# A minibinder against a bacterial methylated-DNA--protein-cysteine methyltransferase

The target, a bacterial methylated-DNA--protein-cysteine methyltransferase, has this sequence: MKFAYYKTDFDPDKTFIEIGYEKDFIKSIKLLDGISHKDEKSKISDKCFKELEEYFKGKRKKFTVKFKAHGTEFQEKCWKELLKIPYGQTKTYGQIAEEIKNPKAARAVGNANNKNPLWIIIPCHRVLGKNGSLTGYAGGLKIKEKLLKLEKENL

The starting design is a 71-residue minibinder: SPIEEFSGGISNLEEAKEMQEAFSEYAREHGNELAAEDFEDLYDDFLEEGEDPEELYNAMMAMFKFEYAKQ

Modelled complex:
Amino acid sequence: MKFAYYKTDFDPDKTFIEIGYEKDFIKSIKLLDGISHKDEKSKISDKCFKELEEYFKGKRKKFTVKFKAHGTEFQEKCWKELLKIPYGQTKTYGQIAEEIKNPKAARAVGNANNKNPLWIIIPCHRVLGKNGSLTGYAGGLKIKEKLLKLEKENL
Amino acid sequence: SPIEEFSGGISNLEEAKEMQEAFSEYAREHGNELAAEDFEDLYDDFLEEGEDPEELYNAMMAMFKFEYAKQ
Repeated sequence: MKFAYYKTDFDPDKTFIEIGYEKDFIKSIKLLDGISHKDEKSKISDKCFKELEEYFKGKRKKFTVKFKAHGTEFQEKCWKELLKIPYGQTKTYGQIAEEIKNPKAARAVGNANNKNPLWIIIPCHRVLGKNGSLTGYAGGLKIKEKLLKLEKENL
Repeated sequence: SPIEEFSGGISNLEEAKEMQEAFSEYAREHGNELAAEDFEDLYDDFLEEGEDPEELYNAMMAMFKFEYAKQ
């Protein structure tokens, strides 16, 4: 797997977007405070970053870059359901648990949400706790709030 | 499989750890390191956040059944 790094001003502390890819597939997207792999920018990583830039500007609602999210069968089922949440909309962890036919598994859905390998493309920021709370976001509550505000402002 | 051992639920930290260890061991015996680590992380988050044991139980059972139950 190869990695590419791009500067971002989306967050004051985490100033790098790391894009992990293999052949023609994006495999990971992370917001980080540093570089830990060799920077190997390519046509596919540049395309992914361009689409992310358009998203940050409120100009892109759907991604066209090819991607593969790898995890447990349960995690991949959860991420597939997350991908169905439209831009500017939200669901609760409990609603996702019901959609995977396990209504008692909201906490397991939250765990899978926090292990999302594809920041933004798999829209884990669109999943809320009960009563609309922002709990359970691995990227931090402020990042989740900022992403939701961006989407709401660009409907 | 360890599902039957824990079918009565869990009520305290000791039972929660026993369940997590059994599920992680089963996953490793079946070559699924990702699932084993996922059970461990779920337990560690439970300890850190001080959550309801019933929520942890339901989460571990849901994940395990999805991976290993054919029903």

The site comprises the target's helical residues E73, F74, Q75, K77, R107, A108, N111 and K115, together with its loop residues H70, G71, T72, N102, K104 and A105. The binder meets it mainly through helices 3 and 4. All structures and effects on binding described here are presumably reasonable guesses from structure prediction, not measurements.

Each variant is compared with the parent sequence, meaning the best design up to that point.

## Helix 4 and the target's T72 to F74

We begin with M to F at position 63, where the binder's methionine rests against the target's F74 and A108. Predicted binding is greatly reduced. The variant has no reliable bound structure, so the reason can only be inferred: a rigid ring may not fit the space that methionine occupies.

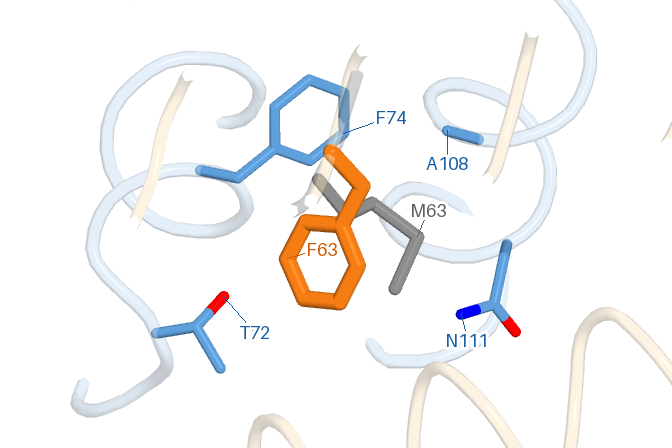
M to F at position 63, with the old side chain in gray, the new one in orange and the target's T72, F74, A108 and N111 in blue. Dashes in these pictures mark polar contacts in a single prediction; some don't hold up in repeat predictions, and the text doesn't count them.

Next is E to D at position 67. The glutamate lies against the target's T72 and like-charged E73, hydrogen bonding to T72 and the backbone of E73 and F74. Predicted binding is essentially unchanged, and the parent sequence stays. The shorter aspartate remains near E73 and keeps only the bond to the F74 backbone, suggesting that the other contacts are dispensable.

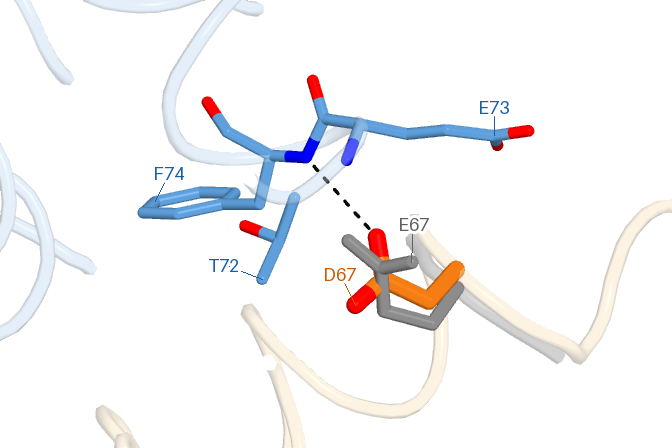
E to D at position 67, with the target's T72, E73 and F74.

## Helix 3 and the edge of the site

The substitution E to I at position 37 replaces a glutamate that only grazes the target's K115. Predicted affinity decreases sharply, and the binder cannot be placed with confidence. So slight a contact does not explain this; perhaps the position needs a polar side chain.

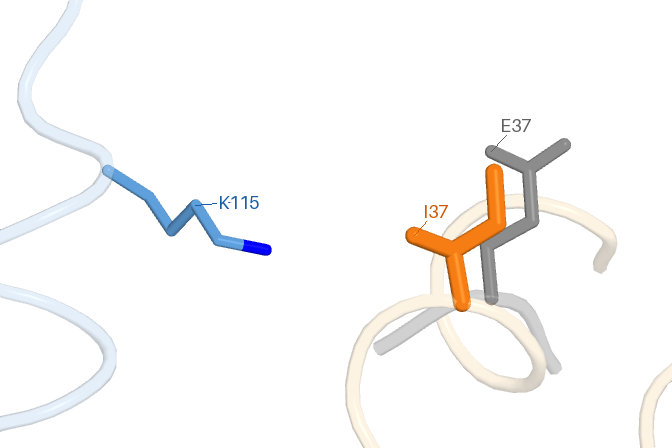
E to I at position 37, with the target's K115.

With L to Y at position 34, the binder exchanges a leucine that sits on the target's H70 and G71. This variant underperforms badly in silico. Tyrosine loses that packing and merely brushes the target's T72, although the binder's E55 gains a salt bridge to the target's R107. The longer aromatic side chain probably cannot settle against the loop.

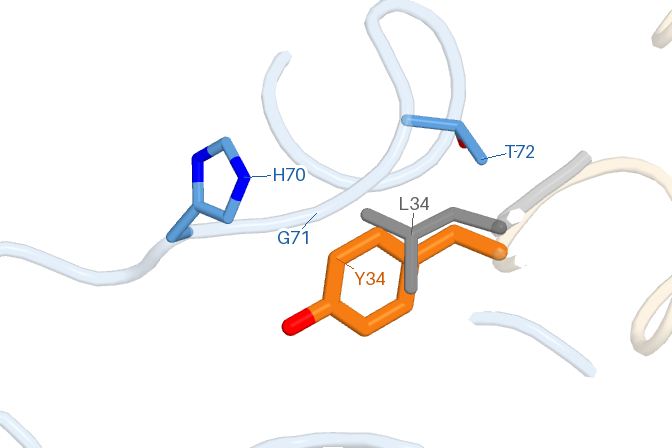
L to Y at position 34, with the target's H70, G71 and T72.

## Helix 4 and the target's R107 and A108

The binder's A59 nestles against the target's R107 and A108. Substituting A to L at position 59 is predicted to diminish binding greatly. No dependable complex emerges. Alanine lets helices approach closely, and leucine may wedge them apart.

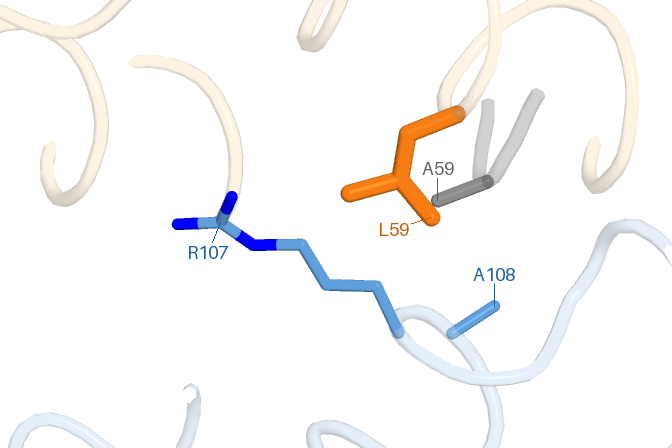
A to L at position 59, with the target's R107 and A108.

A to R at position 59 puts a charged residue into the same contact. Predicted affinity falls steeply, again without a trustworthy pose. A positive charge beside the target's R107 may hurt, but added bulk is the simpler explanation for both substitutions.

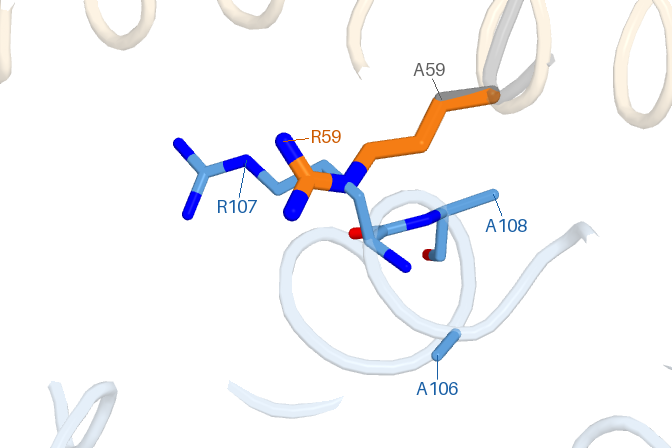
A to R at position 59, overlaid on the parent's pose, with the target's A106, R107 and A108.

## Either side of the target's F74

Now consider D to H at position 38 in helix 3. The aspartate hydrogen bonds to the target's Q75 and N111 and lies against its K115, forming a salt bridge. Predicted binding is much reduced. Histidine keeps the bond to N111 and leans on the target's F74 and Q75, but loses the Q75 bond and the salt bridge. New links from the binder's D45 and E55 to the target's N111 and R107, respectively, do not compensate. A small, negatively charged acceptor seems to suit this polar spot.

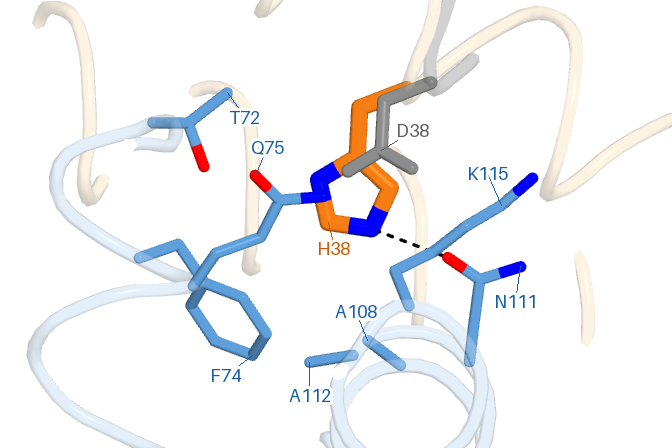
D to H at position 38, with target residues including F74, Q75, N111 and K115.

In helix 4, F to V at position 66 replaces a ring that contacts the target's E73, F74 and K77. Predicted binding is improved, and this variant becomes the parent sequence. Valine still touches E73 and F74 but no longer K77. The contacts alone do not account for the gain, though a compact side chain may let the helix seat more comfortably.

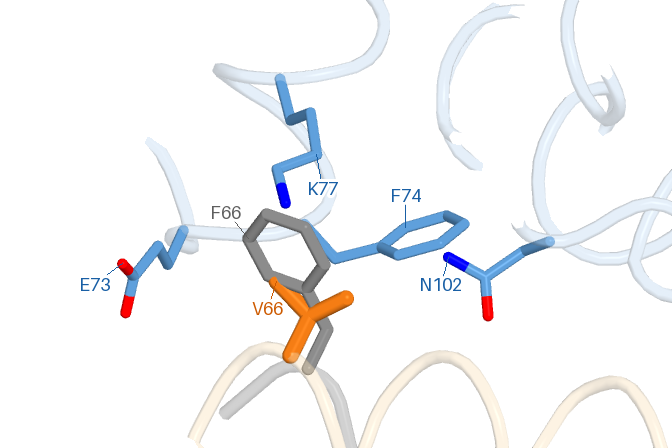
F to V at position 66, with the target's E73, F74, K77 and N102.

## The target's N102 to N111

A to L at position 59 returns, now alongside the binder's V66, replacing the alanine that meets the target's R107 and A108. The variant strongly underperforms in silico and yields no credible bound structure. Shrinking position 66 apparently makes no room here.

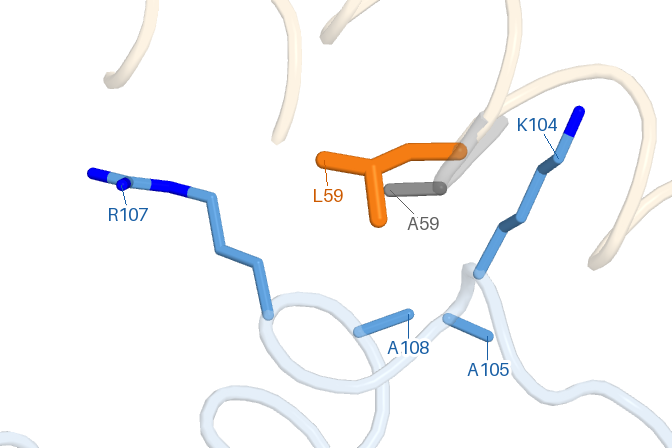
A to L at position 59 in the V66 background, with the target's K104, A105, R107 and A108.

L to D at position 42 exchanges a helix 3 leucine that rests on the target's N111. Predicted affinity decreases. The aspartate makes a salt bridge and a backbone hydrogen bond with the target's R107 and also bonds to N111, while the binder's D38 loses its own N111 bond and its packing on the target's K115. The new polar contacts may not repay the cost of shielding a charge from water and disturbing a neighbor.

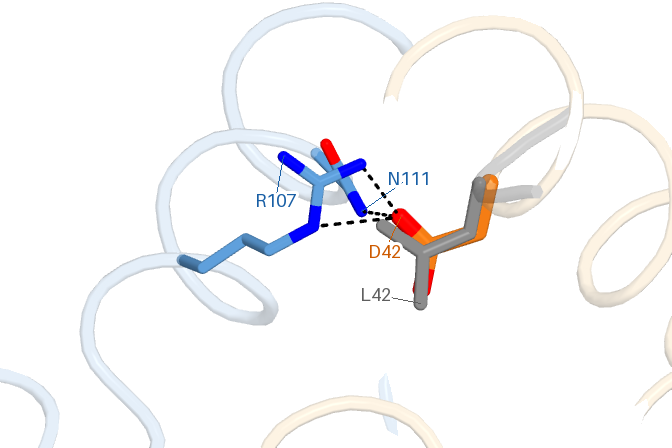
L to D at position 42, with the target's R107 and N111.

In helix 4, A to E at position 62 replaces an alanine touching the target's N102. This substitution is predicted to diminish binding. Glutamate hydrogen bonds to N102 and presses on the target's K104 and A105, so a long, charged side chain may crowd this loop.

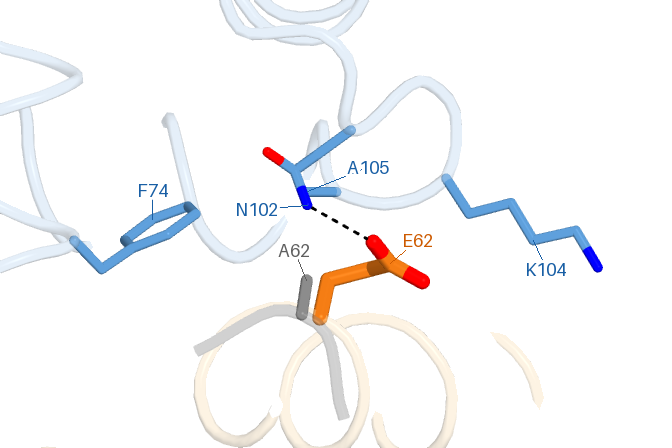
A to E at position 62, with the target's F74, N102, K104 and A105.

E to D at position 51 shortens a binder loop residue that lies along the target's R107 and forms a salt bridge with it. Predicted affinity holds about level, and the substitution is not kept. Aspartate loses the packing but retains the salt bridge, while the binder's V66 picks up contact with the target's K77. Charge seems to matter more than length here.

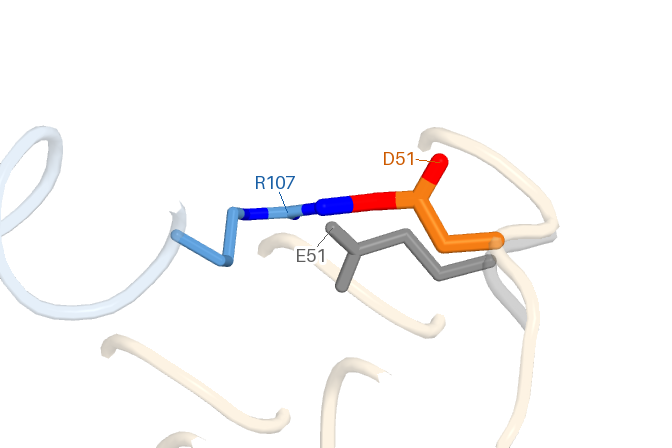
E to D at position 51, with the target's R107.

## The F74 and A108 patch and its surroundings

M to I at position 63 revisits the methionine on the target's F74 and A108. The variant outperforms the parent sequence in silico and takes its place. Isoleucine covers the same residues. Elsewhere, the binder's E55 gains a salt bridge to the target's R107 and its V66 reaches the target's K77, while its L34 and D38 stop packing on the target's H70 and K115, respectively. A compact, branched side chain may fill this nonpolar patch more neatly than flexible methionine or bulky phenylalanine.

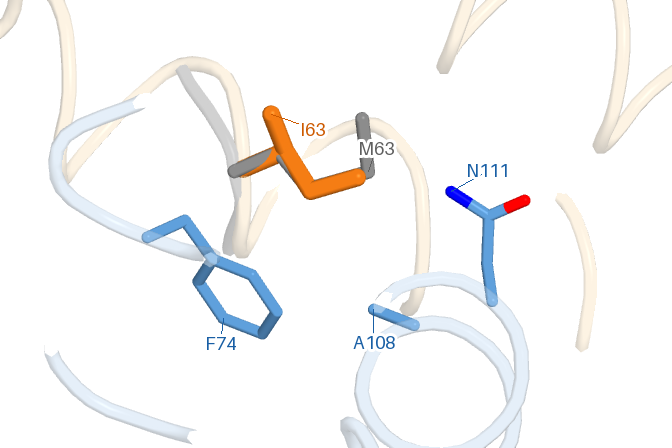
M to I at position 63, with the target's F74, A108 and N111.

E to Q at position 37 removes the charge from the glutamate that skims the target's K115. Predicted binding is about the same, so the parent sequence stands. Glutamine makes the same glancing contact, suggesting that the charge is unnecessary.

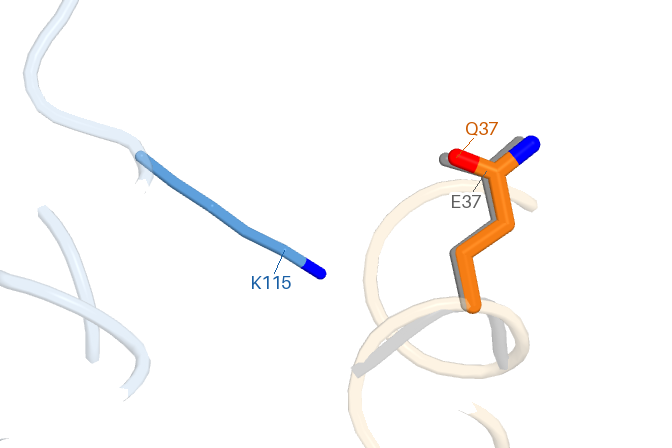
E to Q at position 37, with the target's K115.

E to W at position 37 places a large aromatic residue at that marginal contact. Predicted binding drops drastically, and the binder's placement becomes uncertain. The contacts offer no explanation, but the pattern suggests a preference for flexible, polar side chains, perhaps for the sake of the binder's own structure.

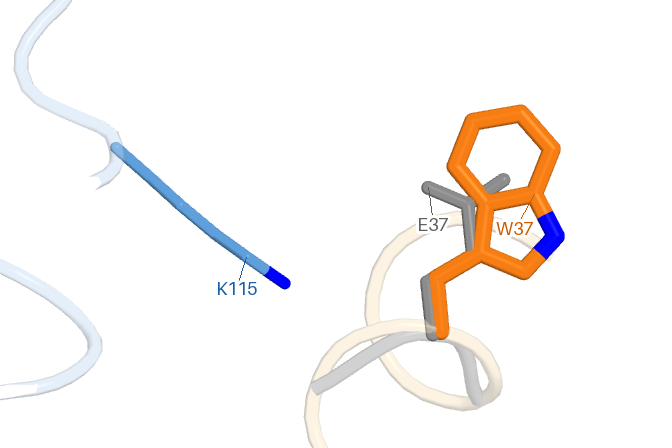
E to W at position 37, overlaid on the parent's pose, with the target's K115.

I to K at position 63 replaces the isoleucine covering the target's F74 and A108. Predicted affinity decreases greatly, with no convincing complex. Lysine would probably bury a charge against a nonpolar surface.

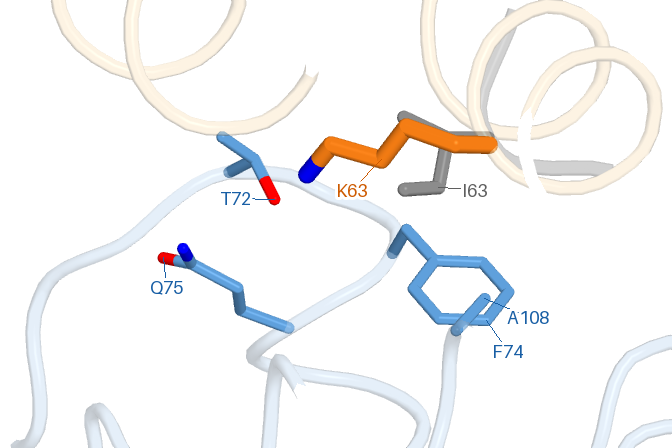
I to K at position 63, overlaid on the parent's pose, with the target's T72, F74, Q75 and A108.

A to G at position 62 removes the methyl group that touches the target's N102. Predicted binding is effectively unchanged, and alanine is retained. Glycine hydrogen bonds to N102 through its backbone. Taken with the glutamate variant, this suggests that the position mainly needs to be small.

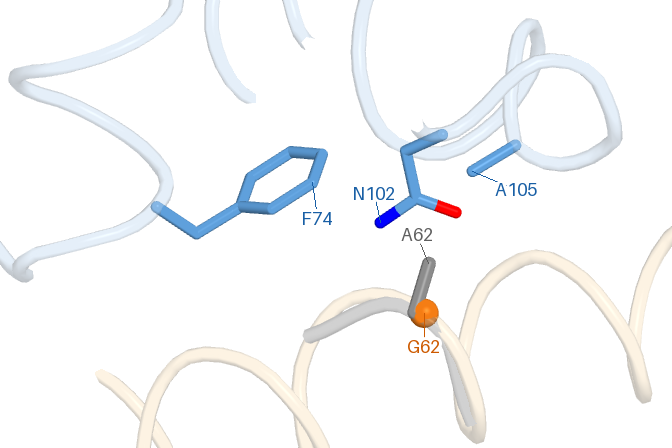
A to G at position 62, with the target's F74, N102 and A105.

## What the target wants from a binder

The best design combines F to V at position 66 with M to I at position 63. It has a confidently modelled interface and far outperforms the starting design in silico.

Its sequence is: SPIEEFSGGISNLEEAKEMQEAFSEYAREHGNELAAEDFEDLYDDFLEEGEDPEELYNAMMAIFKVEYAKQ

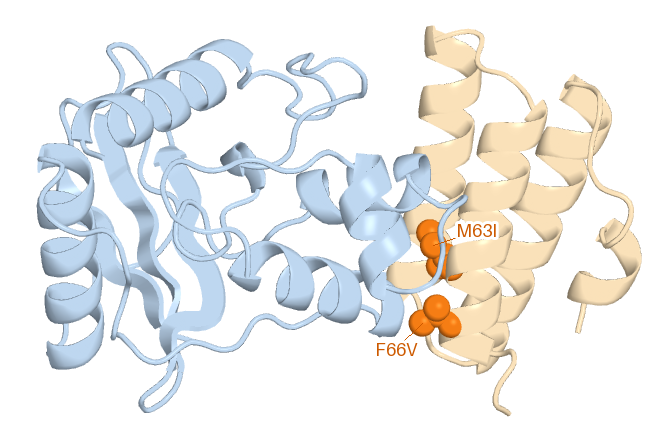
The final complex, with the target in pale blue, the binder in pale orange and the side chains that differ from the start as orange spheres.

The predictions favor compact, nonpolar side chains on the binder's helix 4: isoleucine at 63 over the target's F74 and A108, valine at 66 beside F74, alanine at 59 against R107 and A108, and a small residue at 62. On helix 3, they favor leucine at 34 and 42, and aspartate at 38 to engage the target's Q75, N111 and K115.

Acidic residues border this core in the modelled complex. The binder's E49, E51 and E55 pair with the target's R107, and its D41 pairs with K115, although only position 51 is varied here. Glutamate and aspartate fare similarly at 51 and 67, as do glutamate and glutamine at 37.

The predictions disfavor bulk at binder position 59, aromatic rings at 34, 63 and 66, and hydrophobic residues at 37. They also disfavor losing the acid at 38 or introducing aspartate at 42, glutamate at 62 or lysine at 63, even where the newcomer adds a hydrogen bond or salt bridge.